Q: The target is the molybdopterin synthase sulfur carrier subunit from a Thermoprotei archaeon.

Target sequence: MKVKVLLASVFREAAGRKELEEEVPEGFKLADLLHELASRFQGAFNKVLTPSGEVNEDVLLFLNGMSLKKADLELKEGDLIMITSEVVGSR

Starting antibody Fv, numbered sequentially along each chain: VH: QVQLQQPGAELVKPGASVKMSCKASGYTSKFSVYTWVKQRPGQGLEWIGDIIPIFDYANYNEKFKSKATLTVDTSSSTAYMQLRSLTSEDSAVYYCARGPLKDYDDPTYYLYWGQGTSVTVSS VL: DIVLTQSPVSLAVSLGQRATISCRASESVVEVGITLMYWYQQKPGQAPKLLIYRASNLQSGIPARFSGSGSRTDFTLTIHPVEADDVATYYCQQDVKMPWTFGGGTKLEIK

Structure prediction before any mutation:
Amino acid sequence: MKVKVLLASVFREAAGRKELEEEVPEGFKLADLLHELASRFQGAFNKVLTPSGEVNEDVLLFLNGMSLKKADLELKEGDLIMITSEVVGSR
Amino acid sequence: QVQLQQPGAELVKPGASVKMSCKASGYTSKFSVYTWVKQRPGQGLEWIGDIIPIFDYANYNEKFKSKATLTVDTSSSTAYMQLRSLTSEDSAVYYCARGPLKDYDDPTYYLYWGQGTSVTVSS
Amino acid sequence: DIVLTQSPVSLAVSLGQRATISCRASESVVEVGITLMYWYQQKPGQAPKLLIYRASNLQSGIPARFSGSGSRTDFTLTIHPVEADDVATYYCQQDVKMPWTFGGGTKLEIK
């Protein structure tokens, strides 16, 4: 199944692109995708999840426009993931 | 307290393009989303698409993908919609609205609407 | 696309009585435990106005005589007691799956 990842701030810099199209297995979780992106791009992507699997407080993570504090959600065909830093002081 | 300012009317010729603005004033979040909605006279509401300023990314209803282009100027808090290849089917009121990105842990919600731009495509 | 079917298309209600407007979704509008269903009021010549968000939450500044209920696919907007100011068209809307869609509208009149 296919999902799209939008990147801003340090994540756009780390990936060298503002968006990615990712083909993932059925049943793949958002956390699995984030770990794969960290393995691929390194840098800021290594800091998206804490060791306990929660979204780092410096990171804003959205699934289909909904902000998340955990990434243990199963992905669906056509999901839109958005990742940026909280540099602008928003929650 | 947030106000969205839209031009009141646009009279345009068939085959032309029109670009309309939606300027936000008052306190606004940089993580808000501008949404565009079409309403033909006496008819219901139709989602055209939205644009997410922090990502400079637009989602479109497939029906409007070849008709509309959404942009945003974050420095002026203004969203724009351009409609191209205008026909009489494009004569409608076009609303912009601004609301939050969704929050899983906080269901607080708001939605501010502009008063709409009435586009008339002359025959 | 998620189709939202409103009923009735129009209704006339006496002042002080209850108006009930139904919205049925072709698919569940629940995502991550959150019901993404909204109700709008629109008066002639005006922009839509948000009444109810997330199925049952009353928007700030909206009178308590408006309420929303329902689950997964079946939703209801209730107005009780109906006042003269409530003459309008009412729309449901979902934002769980793109394209975001609206119901066809329900016109409320005073009998």
């Amino acid at each position: 199944m296919k999902v799209k990842v939008l990147l801003a701030s340090v994540f756009r810099e780390a990936a060298g692109r503002k968006e990615l199209e990712e083909e993932v297995p059925e049943g793949f979780k958002l956390a699995d995708l984030l770990h794969e992106l960290a393995s691929r791009f390194q840098g800021a992507f290594n800091k998206v999840l804490t060791p306990s699997g929660e979204v780092n407080e410096d990171v804003l993570l959205f699934l289909n426009g909904m902000s998340l504090k955990k990434a243990d959600l199963e992905l669906k065909e056509g999901d839109l993931i958005m990742i940026t830093s909280e540099v602008v002081g928003s929650r | 307290q947030v106000q969205l300012q839209q031009p009141g009317a646009e009279l345009v010729k068939p085959g032309a393009s029109v670009k309309m603005s939606c300027k936000a004033s008052g306190y606004t979040s940089k993580f808000s989303v501008y949404t565009w909605v079409k309403q033909r006279p006496g008819q219901g509401l139709e989602w055209i698409g939205d644009i997410i300023p922090i990502f400079d990314y637009a989602n479109y209803n497939e029906k409007f993908k070849s008709k509309a282009t959404l942009t945003v100027d974050t420095s002026s808090s203004t969203a724009y919609m351009q409609l191209r290849s205008l026909t009489s089917e494009d004569s409608a009121v076009y609303y912009c609205a601004r609301g939050p990105l969704k929050d899983y842990d906080d269901p607080t919600y708001y939605l501010y609407w502009g008063q709409g731009t009435s586009v008339t495509v002359s025959s | 696309d998620i189709v939202l079917t409103q009923s009735p298309v129009s209704l006339a209600v006496s002042l002080g009585q209850r108006a009930t407007i139904s919205c049925r979704a072709s698919e569940s509008v629940v995502e991550v435990g959150i019901t993404l269903m909204y109700w709008y009021q629109q008066k002639p010549g005006q922009a839509p106005k948000l009444l109810i968000y997330r199925a049952s939450n009353l928007q700030s500044g909206i009178p308590a005589r408006f309420s929303g209920s329902g689950s997964r696919t079946d939703f209801t907007l209730t107005i009780h007691p109906v006042e003269a100011d409530d003459v309008a068209t009412y729309y449901c809307q979902q934002d769980v799956k793109m394209p975001w869609t609206f119901g066809g509208g329900t016109k409320l009149e005073i009998k």

A: All structures and binding outcomes here are computed predictions, untested by experiment.

Q: What happens in the first trial, with heavy-chain F55Y and N59F plus light-chain L36F?

A: The modelled interaction gets much weaker, and no reliable pose emerges. Beforehand, heavy-chain F55 nestles against target L6, L7, A8, M82, I83 and T84, heavy-chain N59 grazes target L80, and light-chain L36 rests on target M66. Tyrosine's hydroxyl may be hard to bury in that largely nonpolar patch, but either new phenylalanine could also be responsible. The starting design remains the incumbent.

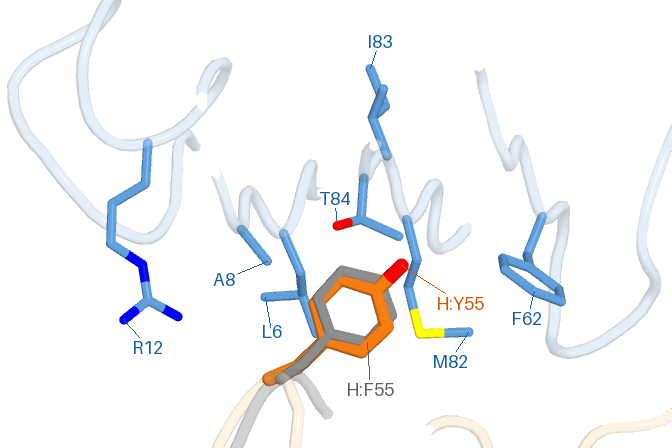
Heavy-chain F55Y beside target L6, A8 and M82, with the old side chain gray, the new one orange and target residues blue. The close-ups each come from a single predicted structure, whose polar contacts are dashed; the discussion ignores those that don't recur across predictions.

Q: What about heavy-chain Y57P with light-chain I34R?

A: That pair is expected to hurt badly and is dropped. In the incumbent, heavy-chain Y57 lies across target strand residues K4, L6 and L80, while light-chain I34 touches target M66. The variant cannot be placed with confidence. Proline probably gives up the ring's broad contact and may bend CDR-H2, while arginine brings a charge to a nonpolar contact.

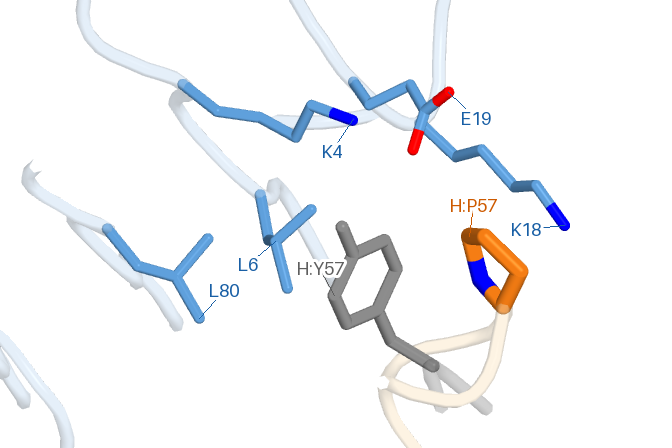
Heavy-chain Y57P, overlaid on the earlier design's pose, near target K4, L6 and L80.

Q: How do heavy-chain I54L and Y104P fare?

A: They are predicted to boost binding greatly, making this the new incumbent. Heavy-chain residue 54 stays peripheral, now brushing target T84 as well as A8. Heavy-chain P104 keeps the tyrosine's contact with target M66 but, lacking an amide hydrogen, no longer forms the backbone hydrogen bond with target S67. Light-chain E31 and V32 also come to rest on target M66. Proline may stiffen CDR-H3 in a shape that helps enclose the methionine, though neither swap is tested alone.

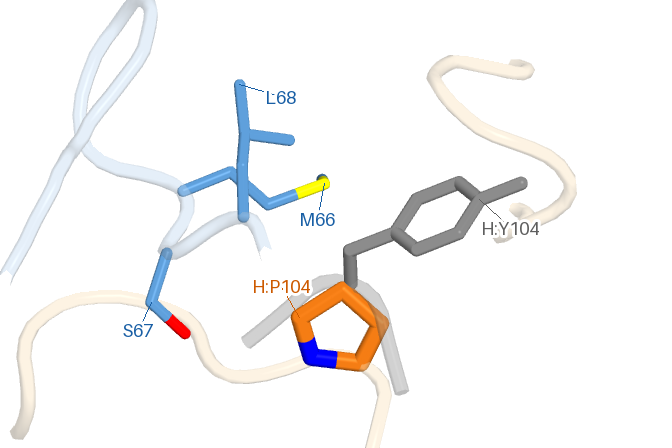
Heavy-chain Y104P with target M66, S67 and L68.

Q: What comes of heavy-chain Y57L and D105N on that background?

A: Predicted binding diminishes sharply, so the incumbent stands. The swaps replace the ring lying on target K4, L6 and L80 and neutralize the aspartate that forms a salt bridge with target K69. Leucine may cover the strands poorly, or the missing charge may matter. There is no trustworthy pose to help decide.

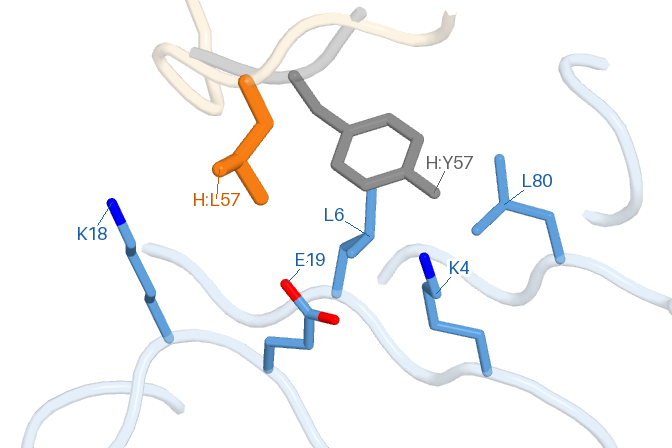
Heavy-chain Y57L facing target K4, L6 and L80.

Q: And heavy-chain S29G, Y57G and L101K together?

A: These are expected to hurt severely, leaving the binding mode unresolved, and none is kept. Heavy-chain S29 has no persistent target contact, but glycine at heavy-chain 57 removes the whole side chain from the target's strands. Heavy-chain L101 sits against target F62 and G65, where a charged lysine is plausibly costly to bury.

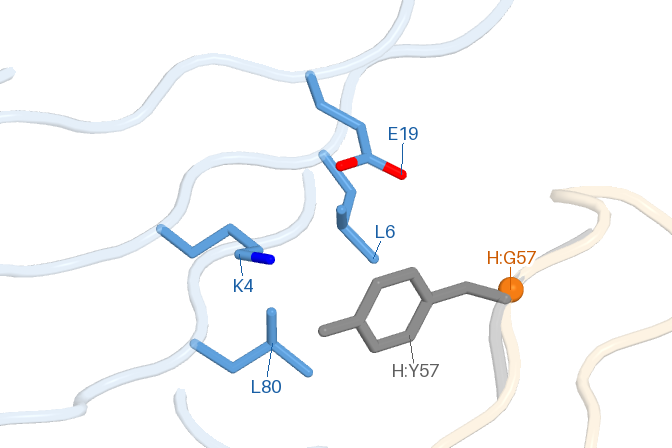
Heavy-chain Y57G, superimposed on the earlier design's pose, with target K4, L6 and L80.

Q: What does heavy-chain K102R do alongside light-chain I34K?

A: The modelled interaction gets weaker, and the incumbent holds. Heavy-chain R102 preserves the backbone hydrogen bonds with target G65 and S67 and adds a bond to the backbone of target N64, while heavy-chain L54 settles against target T84. However, light-chain residue 34 loses its faint touch on target M66, light-chain E31 leaves that methionine too, and heavy-chain D105 loses its salt bridge with target K69. Those losses seem to outweigh the gains.

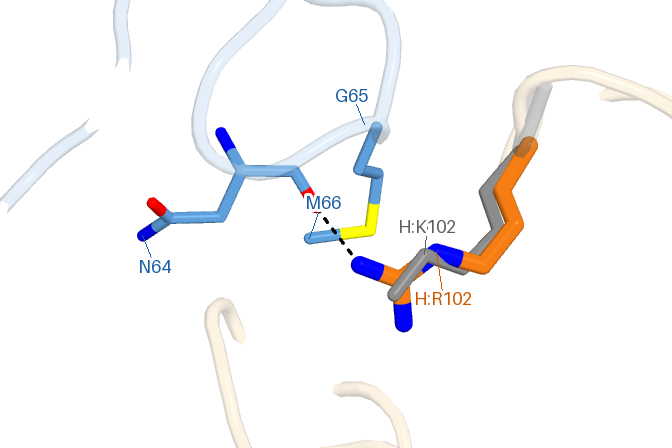
Heavy-chain K102R next to target N64, G65 and M66.

Q: How does the trial of heavy-chain F31G and L54I with light-chain L36F turn out?

A: It is predicted to diminish binding greatly and is set aside. Heavy-chain G31 cannot reach target L60 as phenylalanine does. The restored heavy-chain I54 only skims target A8, R12 and T84, and light-chain F36 still meets target M66. Elsewhere, heavy-chain D56 gains a salt bridge with target K18, but light-chain E31 loses one with target K76, and heavy-chain L101 and K102 stop pressing on target G65. Uncovering target L60 may contribute, although the effects cannot be separated.

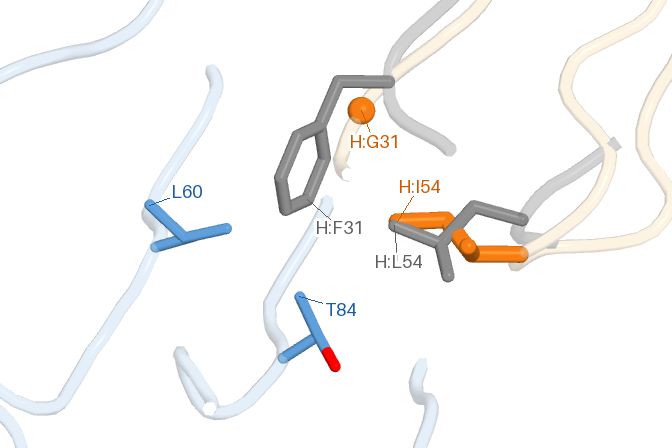
Heavy-chain L54I and F31G with target L60 and T84.

Q: What follows from heavy-chain Y57D and light-chain E31D?

A: A far weaker modelled interaction follows, with no dependable pose, so both are discarded. Aspartate is small and charged, a poor likely substitute for a ring lying on target L6 and L80. Light-chain E31 touches target M66 and pairs with target K76, and a shorter acid might not reach them.

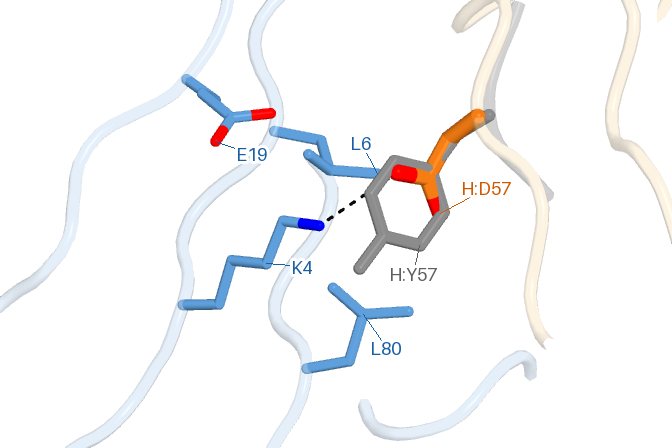
Heavy-chain Y57D near target K4, L6, E19 and L80.

Q: What about heavy-chain F31L and P100L?

A: This pair is expected to help and joins the incumbent. Heavy-chain L31 only grazes target L60 and F62, where phenylalanine sits firmly on L60, and heavy-chain residue 100 has no lasting contact before or after. Heavy-chain L101 now reaches target M82, and heavy-chain D56 forms a salt bridge with target K18. Against that, heavy-chain D103 loses its hydrogen bond to target S67, and heavy-chain D105 its packing against target K69. The benefit may be indirect, perhaps because removing proline lets CDR-H3 resettle.

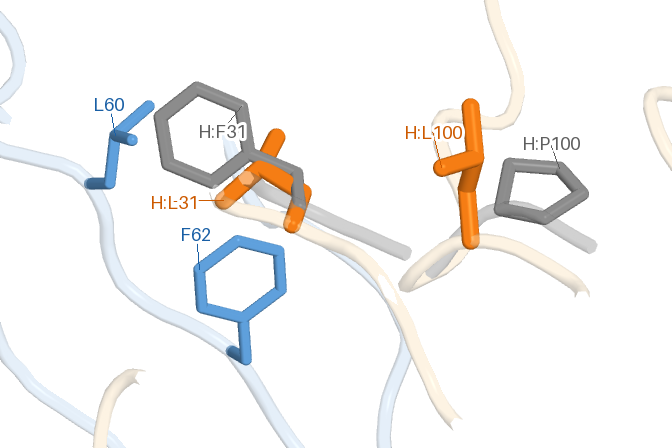
Heavy-chain F31L and P100L with target L60 and F62.

Q: How does heavy-chain K30R with light-chain T35S compare?

A: Predicted binding is essentially unchanged, so neither is adopted. Heavy-chain K30 lies against target R91 and hydrogen-bonds to its backbone, whereas arginine bonds to the backbone of target S85, apparently an even trade. Light-chain residue 35 makes no sustained contact either way.

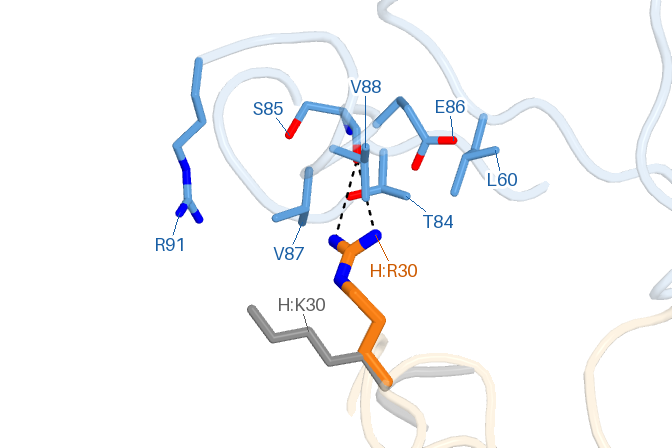
Heavy-chain K30R among target S85, V88 and R91.

Q: And heavy-chain K30R with Y110E?

A: The modelled interaction stays about level, and the incumbent remains. Arginine again exchanges target R91 for S85, and neither residue at heavy-chain 110 steadily engages the target. Heavy-chain Y57 picks up target E19 while heavy-chain L101 releases target M82, changes that may cancel.

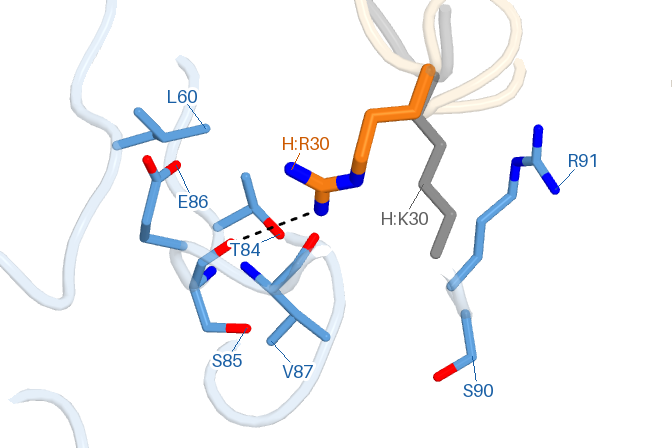
Heavy-chain K30R beside target S85, S90 and R91.

Q: What if heavy-chain K30R comes with L111D?

A: That is expected neither to help nor to hurt, and is not carried forward. Arginine leaves target R91 for the S85 backbone and also leans on target V87, while heavy-chain L54 closes in on target A8. Heavy-chain residue 111 has no stable contact in either form. The added packing seems too minor to matter.

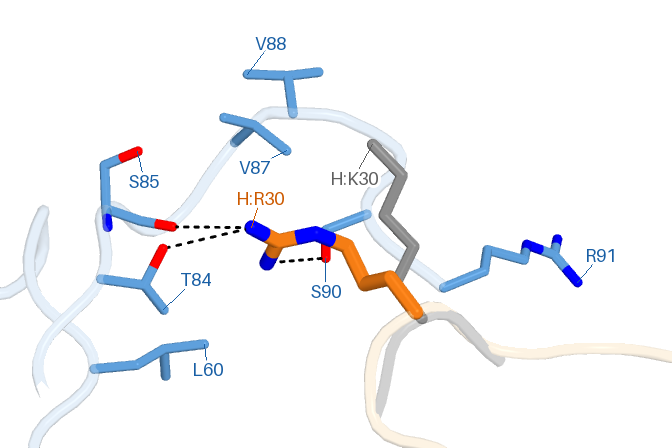
Heavy-chain K30R with target S85, V87 and R91.

Q: How about heavy-chain K30R, D106S and Y110E?

A: Predicted binding hardly moves, leaving the incumbent in place. Arginine gives up the bond to target R91 and merely brushes target L60 and T84 through V87, while heavy-chain Y57 gains target E19. The other swapped positions form no regular contacts. This suggests that a hydrogen bond from heavy-chain residue 30 is dispensable.

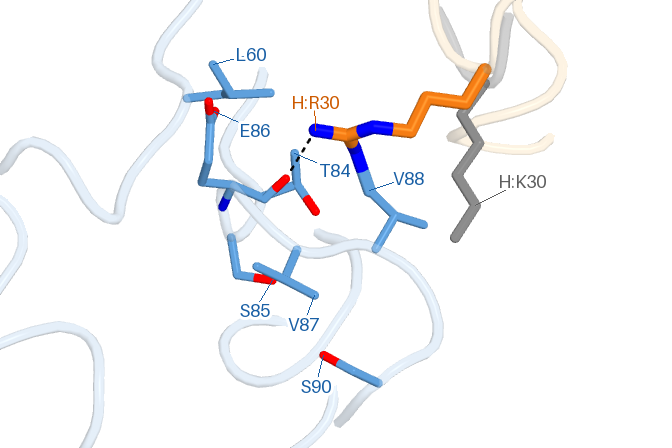
Heavy-chain K30R near target L60, T84, S85, E86 and V87.

Q: What do heavy-chain K30R, Y110E and L111D do together?

A: They leave the modelled interaction much the same and are not retained. Arginine shifts from target R91 to the S85 backbone, and heavy-chain Y57 again adds target E19. Both new acids are probably tolerated because their positions have no consistent target contact.

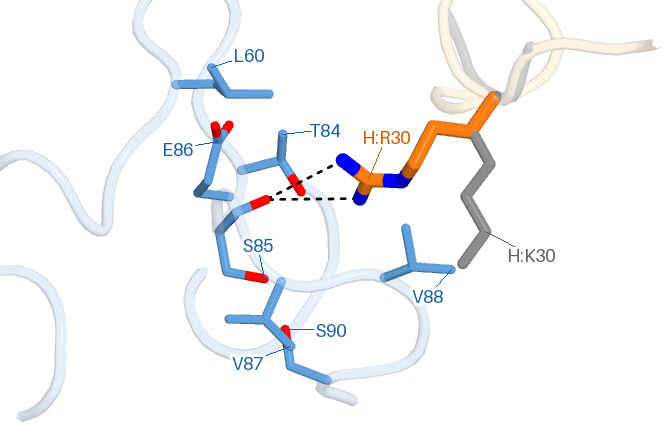
Heavy-chain K30R alongside target T84, S85 and E86.

Q: What is the result of heavy-chain F55N and K102F with light-chain V32W?

A: They are predicted to diminish binding steeply, with no convincing pose, so the incumbent stays. Asparagine puts a small polar group in place of the ring covering the patch around target L6 and M82. Heavy-chain K102 runs along target G65 to S67, and light-chain V32 fits against target M66, L68 and L73, so bulky aromatics might crowd either site. Any of the three could be to blame.

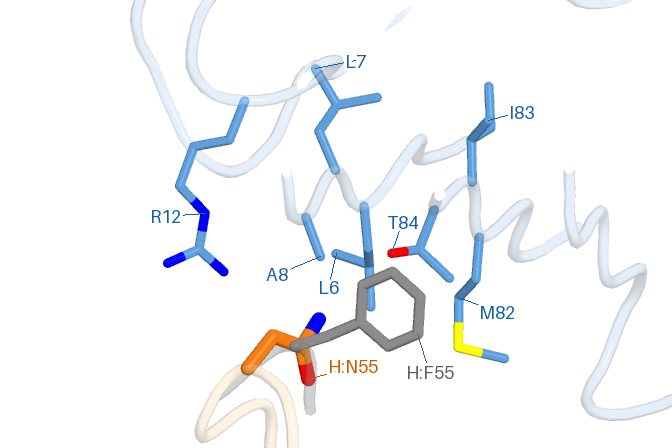
Heavy-chain F55N, overlaid on the earlier design's pose, with target L6, A8, M82 and T84.

Q: And heavy-chain K30R and S32D with light-chain P99R?

A: The modelled interaction gets stronger, and this becomes the incumbent. Heavy-chain R30 makes its familiar move from target R91 to S85, while the other two positions lack steady contacts before and after. Heavy-chain P104 gains contact with target S67, and light-chain E31 trades its salt bridge with target K76 for packing and a hydrogen bond with target N64. Since the other trials containing heavy-chain K30R are neutral, its companions here may act by reshaping the loops, but the contacts do not show how.

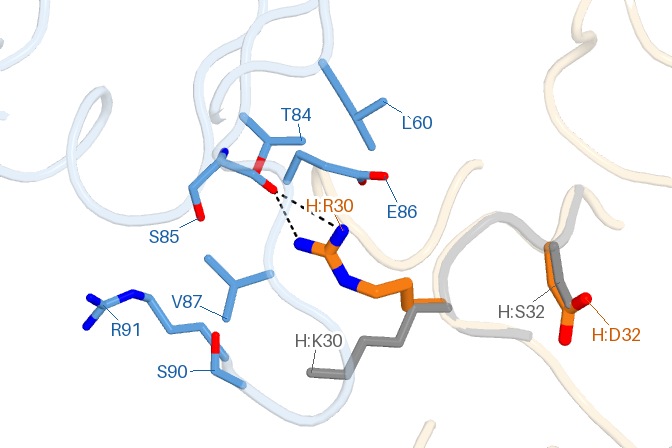
Heavy-chain K30R and S32D with target L60, S85 and R91.

Q: Which design is best overall?

A: It is this incumbent, predicted to bind far better than the start and modelled with a confident interface. It carries heavy-chain K30R, F31L, S32D, I54L, P100L and Y104P, plus light-chain P99R.

Its sequence: VH: QVQLQQPGAELVKPGASVKMSCKASGYTSRLDVYTWVKQRPGQGLEWIGDIIPLFDYANYNEKFKSKATLTVDTSSSTAYMQLRSLTSEDSAVYYCARGLLKDPDDPTYYLYWGQGTSVTVSS VL: DIVLTQSPVSLAVSLGQRATISCRASESVVEVGITLMYWYQQKPGQAPKLLIYRASNLQSGIPARFSGSGSRTDFTLTIHPVEADDVATYYCQQDVKMRWTFGGGTKLEIK

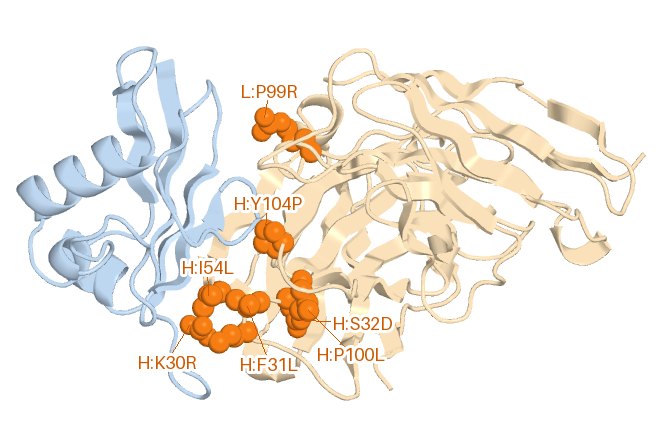
The whole final complex, with the target pale blue, the binder pale orange and side chains that differ from the start as orange spheres.

Q: What does this target want from a binder?

A: The predictions favor aromatic and nonpolar cover for its strands. Heavy-chain F55 occupies the patch formed by target L6 to A8 and M82 to T84, and heavy-chain Y57 spans target K4, L6 and L80. Heavy-chain I52 and L101 meet target M82, with the leucine also covering target F62.

Along the target's N64 to K69 loop, they favor backbone pairing from heavy-chain K102, proline at heavy-chain 104, and aliphatic light-chain V32, I34 and L36 around target M66. Acids supply polar links: heavy-chain D56 and D105 pair with target K18 and K69, and light-chain E31 hydrogen-bonds to target N64. Heavy-chain 30, 106, 110 and 111 appear tolerant, and the predicted gains come with the aromatic core intact.

They disfavor combinations that replace heavy-chain F55 or Y57, cut heavy-chain 31 down to glycine, put a positive charge at light-chain 34 or enlarge light-chain 36 to phenylalanine. Because every trial combines swaps, each of these preferences is an inference, with the most repeated support for keeping heavy-chain Y57.